# Designing a minibinder against a bacterial ABM domain-containing protein

Target, a bacterial ABM domain-containing protein: MLLQIYFKVSDENGRAFEEMFRDVYVPAMQVQEGYIGSRLLRLFSPEMHSEISARNTEFNYQMNLVFDTEENRRNWAASDEHSVAFPKAQALAEDVAWRAYDVAEEDSFK

Starting minibinder: QIEVTAEQRRIALAAAVEVNRIAKEKGSTTGEEFRRLMRERLRARGLSEELQDYLADDIVEIQRAAWEKNPGLIGFSFVD

Predicted complex (target, then binder):
């Protein structure tokens, strides 16, 4: 399963947010049963979005979190590590939203 | 002002997880008690007094703000 978490982060907090993900959020998830992997994504500039006709969004950062099951993702959300990590991410952001997905189909991308 | 290394952030994470667990077992805590427990664990891990004060104050503020926004988020209550 995939959880997408969208963050609105001010430009002055961008470096701190990226460091927090690497040093706090990732280690907090790595001890969880069923954690597969994650990515922190930074939105392209408005200029790049215009060139590719992409829709704009205020969410300039996105976490993609991959767990083997929704049950294990819920266990992560209820964990002691999450109760430290998520407040730190939230404190650096002006807004947070999310969507959860089942993986309907997947191709090999190596 | 105060520079925190990646290793010091990981140390602070581990300490905060322990203190959160203690607070959850009790159901509640105060900002002063949370801060004191944080400083004890950071000192035991060899951090300077300046870093103990900075990181403990920082995490107490963050945890309190998270609890005020969503009381269920951290698993315990601040009672002060």
């Amino acid at each position: 399963m995939l959880l997408q978490i969208y963050f609105k982060v001010s430009d002055e907090n961008g470096r701190a947010f990226e460091e927090m993900f690497r040093d706090v959020y990732v280690p907090a998830m790595q001890v969880q049963e069923g954690y597969i992997g994650s990515r922190l994504l930074r939105l392209f500039s408005p200029e790049m979005h215009s060139e590719i006709s992409a829709r704009n969004t205020e969410f300039n950062y996105q976490m993609n979190l991959v767990f083997d099951t929704e049950e294990n993702r819920r266990n992560w959300a209820a964990s002691d590590e999450h109760s430290v990590a998520f407040p730190k991410a939230q404190a650096l952001a002006e807004d947070v939203a999310w969507r959860a997905y089942d993986v309907a189909e997947e191709d090999s991308f190596k | 002002q105060i520079e925190v290394t990646a290793e010091q952030r990981r140390i602070a994470l581990a300490a905060a997880v322990e203190v959160n667990r203690i607070a959850k077992e009790k159901g509640s805590t105060t900002g002063e008690e949370f801060r004191r427990l944080m400083r004890e664990r950071l000192r035991a891990r060899g951090l300077s007094e300046e870093l103990q004060d900075y990181l403990a104050d920082d995490i107490v503020e963050i945890q309190r703000a998270a609890w005020e926004k969503n009381p269920g988020l951290i698993g315990f209550s601040f009672v002060d």

All structures and binding outcomes here are computed predictions, and experiments might show otherwise.

1. With A6N and N20I, both in the binder's first helix, the candidate ranked far worse than the starting design. A6 had only grazed target D23, whereas asparagine packed against it. Isoleucine lay against target D80, S83 and V84 but could not keep N20's hydrogen bond to S83, and binder L13 lost target V24. Either change could have been responsible.

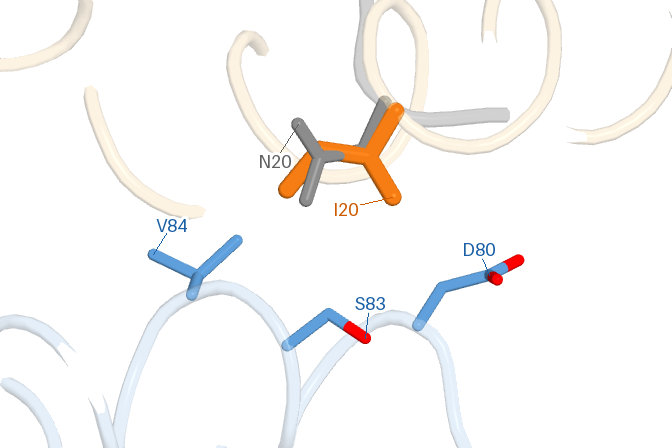
N20I beside target D80, S83 and V84, with the old side chain gray, the new one orange and target residues blue. In every panel, a dashed line is a polar contact in that particular model; a bond that most other predictions lack is treated as absent in the text.

2. Q8H, in the first helix, ranked better and gave the new parent sequence. Neither glutamine nor histidine made steady contact with the target, so the contacts did not explain the gain.

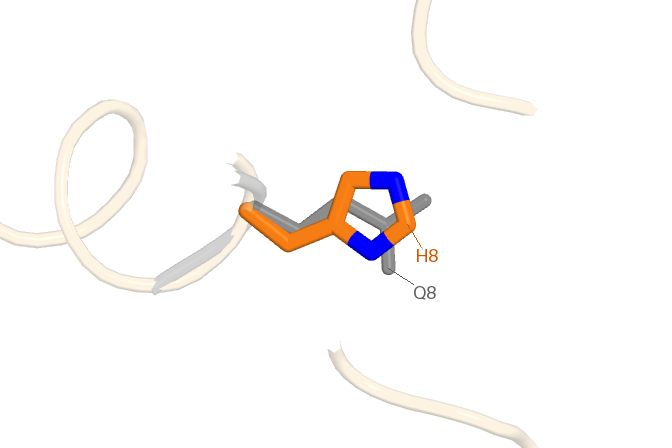
Q8H, with no target residue near enough to draw.

3. Pairing R21Y in the first helix with L73Q in a loop made the design rank far worse. R21 had formed a salt bridge with target D80, which the neutral tyrosine hardly reached. Glutamine gave up L73's packing on target F86 for a hydrogen bond to Q90. That bond apparently did not make up for losing a charge pair and a hydrophobic contact together.

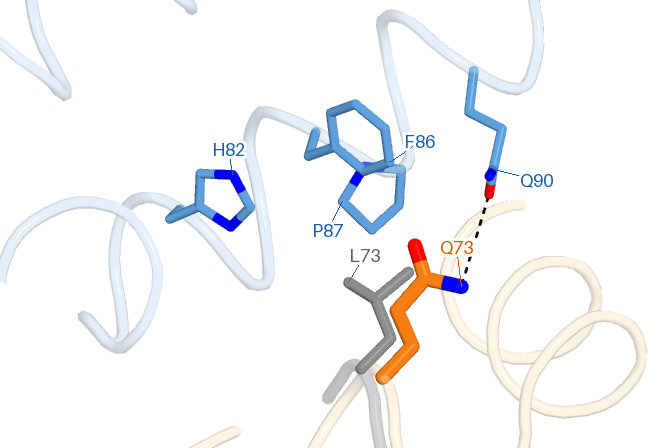
L73Q with target H82, F86, P87 and Q90.

4. The third-helix changes I62T and A66V ranked far worse. I62 had rested on target P87, K88 and A91, and the smaller, more polar threonine let go of P87. Valine touched P87 just as A66 had. In the first helix, binder R9 and R10 picked up target V24 and P27 respectively, while L13 lost V24. Poorer packing around the proline ring was a plausible cause, though crowding by valine could not be excluded.

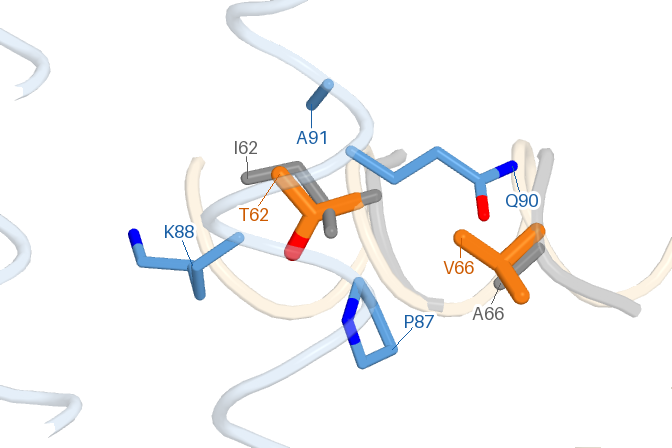
I62T and A66V with target P87, K88, Q90 and A91.

5. The candidate carrying L13K and K69S ranked far worse, and its placement on the target was uncertain. Binder L13 had sat in a hydrophobic patch made of target V24, P27, A28 and V84, while K69, in the third helix, only brushed Q90. Putting a charge into that patch seemed the likelier problem.

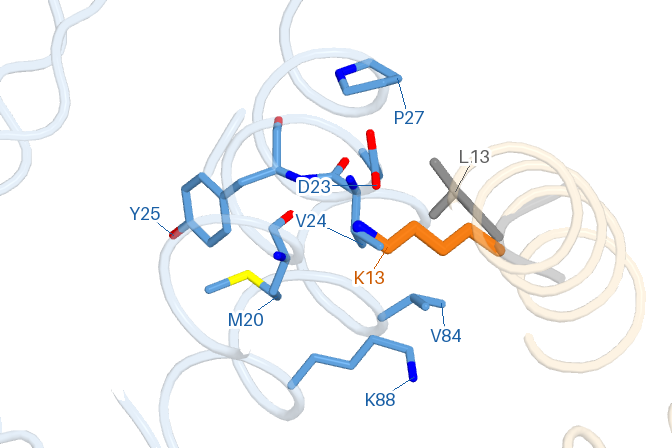
L13K, overlaid on the earlier design's pose, with target M20, D23, V24, Y25, P27, V84 and K88.

6. A6H alone ranked far worse. Where alanine had scarcely met target D23, histidine packed against R22 and D23 and hydrogen-bonded to the latter. However, binder L13 lost target P27. A larger residue here may have nudged the first helix out of its preferred seat, despite adding contacts of its own.

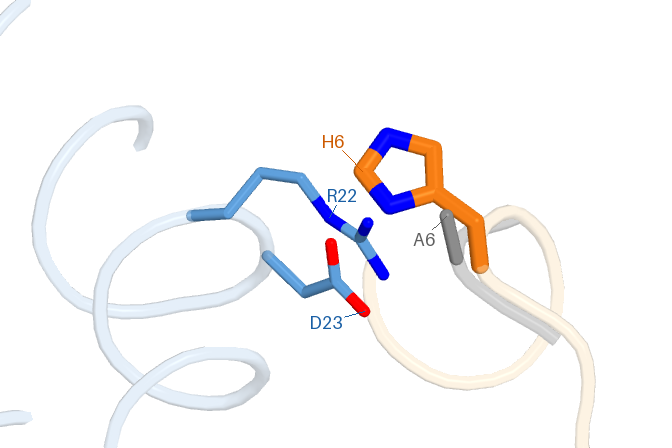
A6H next to target R22 and D23.

7. L13V together with I59V ranked worse. The shorter valine at binder position 13 kept target V24 and V84 and touched K88, but no longer reached P27 or A28. Position 59, in the third helix, remained marginal to the interface. Binder V17 gained target V84, while R9 lost its packing on D23 and moved away from the like-charged R22. An underfilled hydrophobic patch was a reasonable reading.

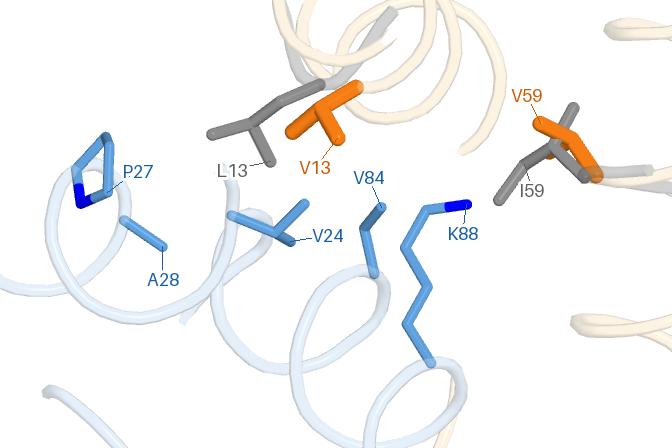
L13V and I59V with target V24, P27, A28, V84 and K88.

8. Combining A6Q with the loop change I74P gave a candidate that ranked far worse and had no reliable binding pose. Both original residues had been peripheral, A6 near target D23 and I74 near S83 and P87. Glutamine was another enlargement at position 6, and proline restricts the backbone, so either might have disturbed the fit.

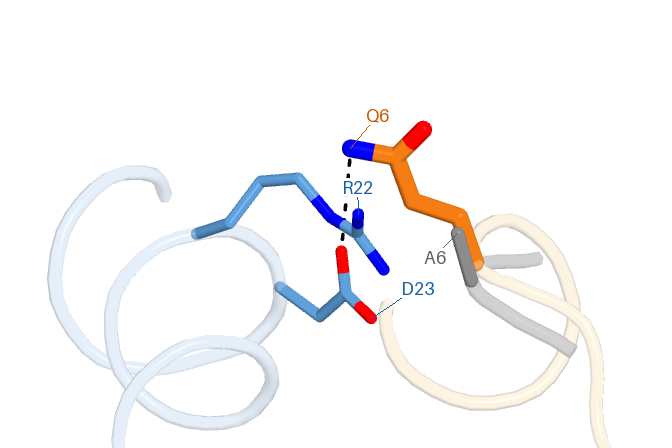
A6Q next to target R22 and D23.

9. L13F with K24N ranked worse. Phenylalanine kept leucine's contacts with target V24, A28 and V84 and exchanged P27 for E81. Binder V17 and N20 gained target V84, though V17 lost D80. Binder K24 had only skirted D80 in the parent sequence, as asparagine now did, but the change removed a positive charge near that acid. The contacts did not single out a cause.

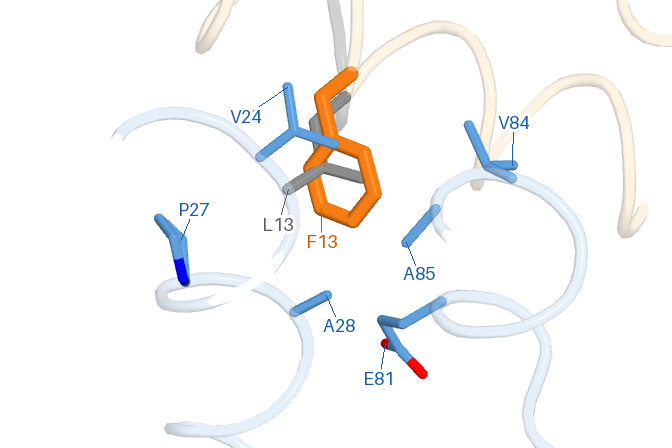
L13F among target V24, P27, A28, E81, V84 and A85.

10. After R9Q and K24L, the design ranked far worse and could not be placed with confidence. Binder R9 had formed salt bridges with target E19 and D23, despite the positive R22 nearby, and K24 had lain at the fringe of D80. Both changes removed positive charge facing acidic residues, with R9 probably the greater loss.

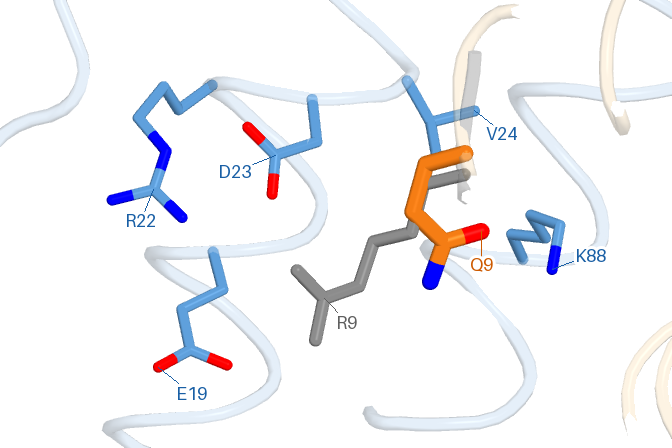
R9Q with target E19, R22, D23, V24 and K88.

11. N20H and I59V ranked better, and this candidate became the parent sequence. Histidine replaced asparagine's hydrogen bond to target S83 with packing across D80, S83 and V84, while V59 only grazed K88. Binder V17 shifted from target D80 to V84, and L73 gained a backbone hydrogen bond to S83. A polar ring may suit this partly polar surface, since isoleucine had touched the same residues in a poorly ranked candidate. Neither position 20 change was tested alone, however.

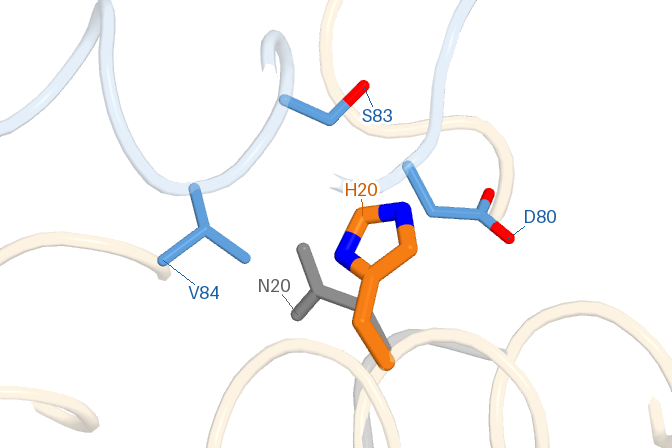
N20H against target D80, S83 and V84.

12. The reversion V59I, made along with L73I, ranked worse. The restored isoleucine only brushed target V84 and K88. At binder position 73, isoleucine kept target F86 but lost leucine's packing on P87 and the backbone hydrogen bond to S83. Branching close to the backbone may have fitted this loop less well, although the reversion could also have contributed.

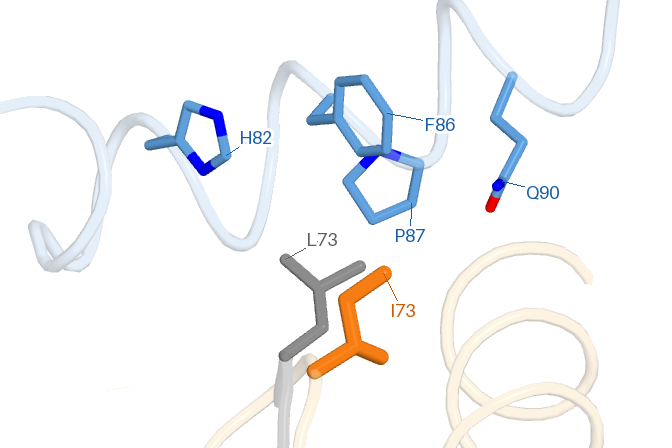
L73I with target H82, F86, P87 and Q90.

13. L13M ranked about level with the parent sequence, which was kept. Methionine held target V24, A28 and V84 and traded P27 for E81. Binder R10 gained packing on target D23 but also approached the like-charged R22. The patch appeared to accept another long hydrophobic side chain.

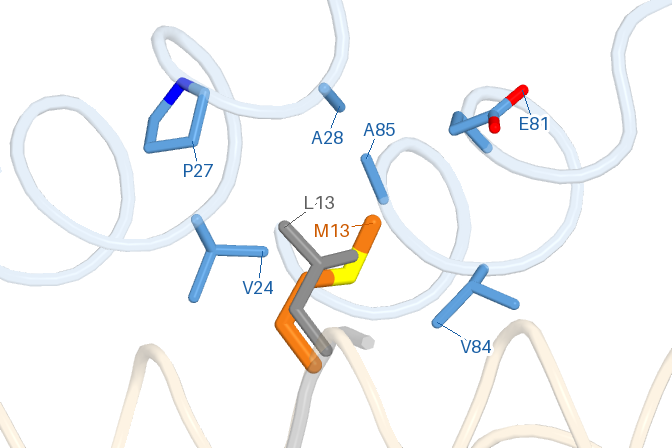
L13M among target V24, P27, A28, E81, V84 and A85.

14. On its own, L13V ranked far worse. Valine touched target V24 and K88 but lost P27, A28 and V84. Other first-helix contacts went too: binder R9's packing on target E19, R10's salt bridge with D23 and H20's packing on S83. This isolated the cost of valine and suggested that a well-filled position 13 helps seat the whole helix.

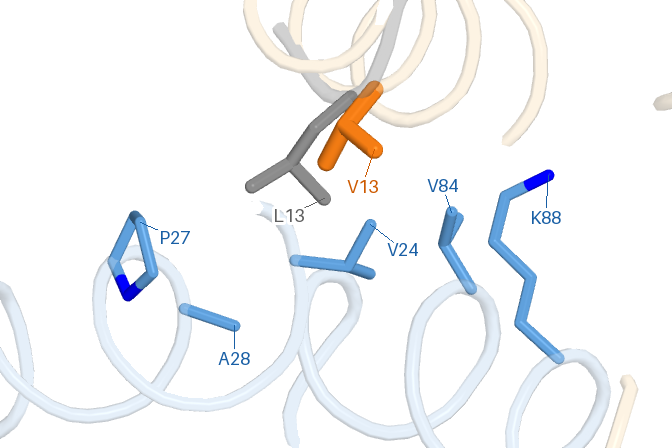
L13V with target V24, P27, A28, V84 and K88.

15. I74L left the ranking essentially unchanged and was not carried forward. Isoleucine had made glancing contact with target S83 and P87, and leucine with S83 only. The neighboring binder L73 lost its backbone hydrogen bond to S83 and its packing on F86, which suggested that neither was indispensable.

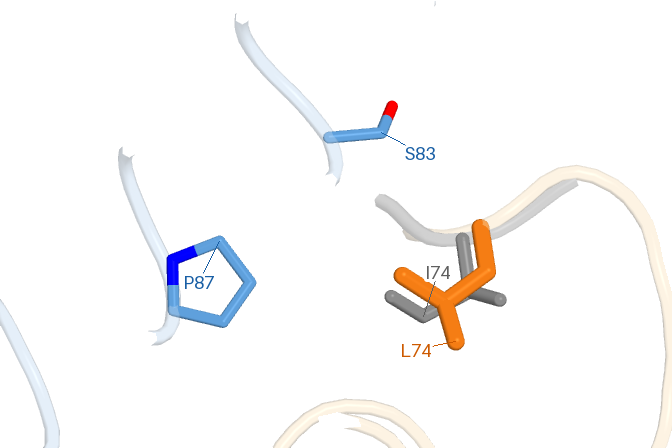
I74L near target S83 and P87.

16. The single change I62K ranked far worse, leaving no dependable pose. Isoleucine had packed against target P87 and K88. Lysine would bring a positive charge up to K88 and cover the proline ring less well. As with threonine earlier, the result pointed to a need for hydrophobic bulk here.

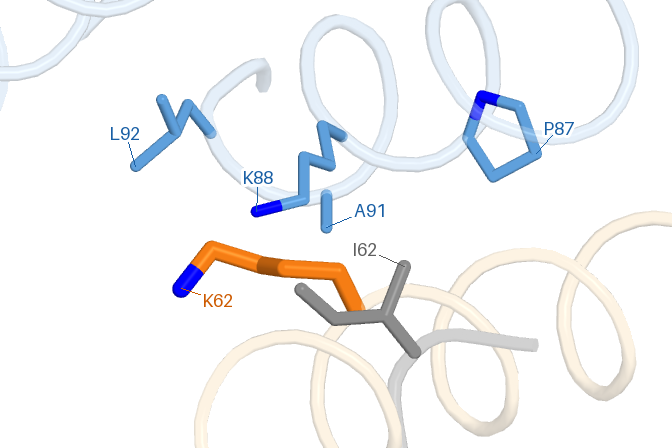
I62K with target P87, K88, A91 and L92.

17. L13F paired with R64K ranked better, making this the parent sequence. Phenylalanine gave up target P27 but spread across V24, A28, E81, V84 and A85. Binder R10 gained packing on target D23 while nearing R22. Position 64, in the third helix, had no steady target contact with either residue. Fuller coverage of the patch may have helped, but L13F had ranked worse alongside K24N in an earlier background, so it could not take sole credit.

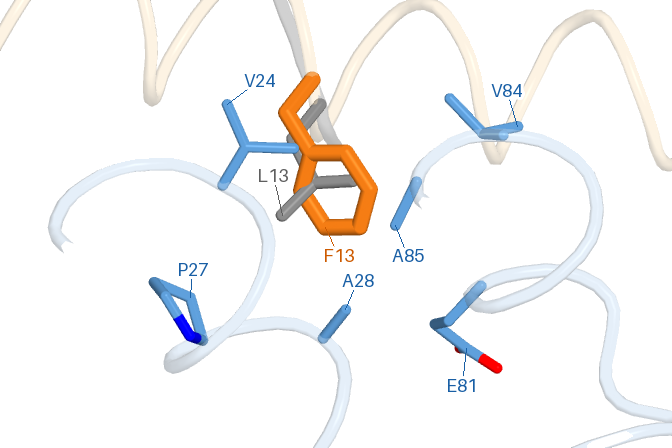
L13F with target V24, P27, A28, E81, V84 and A85.

18. With Q63L and L73M, the candidate ranked far worse. Binder Q63, in the third helix, had hydrogen-bonded to the backbone of target S83, and leucine packed on P87 instead. Methionine preserved L73's backbone hydrogen bond to S83 and its packing on F86 and P87. The loss of glutamine's bond was therefore the likelier cause, though it was not isolated.

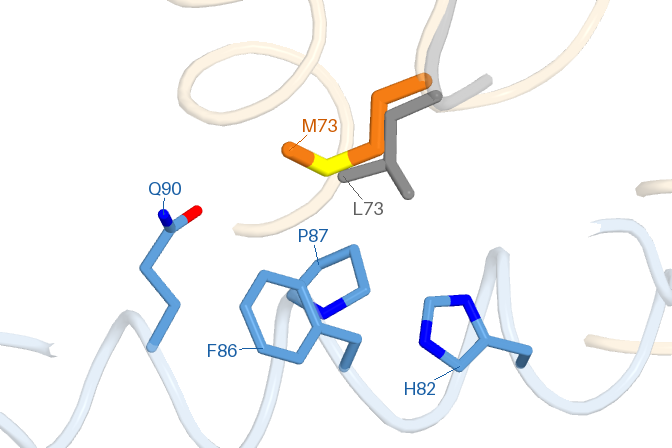
L73M with target H82, F86, P87 and Q90.

Candidate 17 was the best overall, carrying Q8H, L13F, N20H, I59V and R64K. It ranked far better than the starting design, and its interface was predicted with confidence.

Final minibinder: QIEVTAEHRRIAFAAAVEVHRIAKEKGSTTGEEFRRLMRERLRARGLSEELQDYLADDVVEIQKAAWEKNPGLIGFSFVD

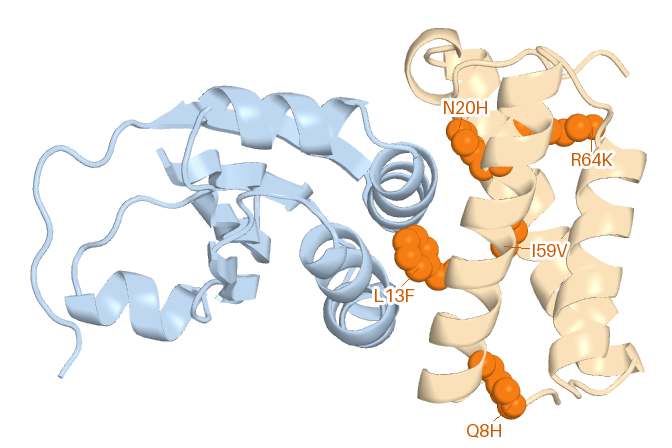
The final complex, with the target pale blue, the binder pale orange and side chains that differ from the start as orange spheres.

The predictions favored hydrophobic packing flanked by complementary charges. Binder position 13 wanted a large nonpolar residue (phenylalanine, leucine or methionine) against target V24, A28 and V84, with A16 and V17 also covering V84. Binder I62 and A66 met target P87, and L73 lay on F86 and P87. Histidine suited binder position 20, over target D80, S83 and V84, and Q63 supplied a hydrogen bond to the S83 backbone.

Around this core, the best model paired binder R9 with target E19 and D23, R10 with D23, R21 with D80 and E81, and K24 with D80. Binder D58 met the positive target K88.

The predictions argued most directly against valine at binder position 13, lysine at 62 and histidine at 6, where every larger replacement for alanine fared badly. Paired changes also cautioned against putting a charge at 13, removing the first helix's positive charges or giving up Q63's hydrogen bond.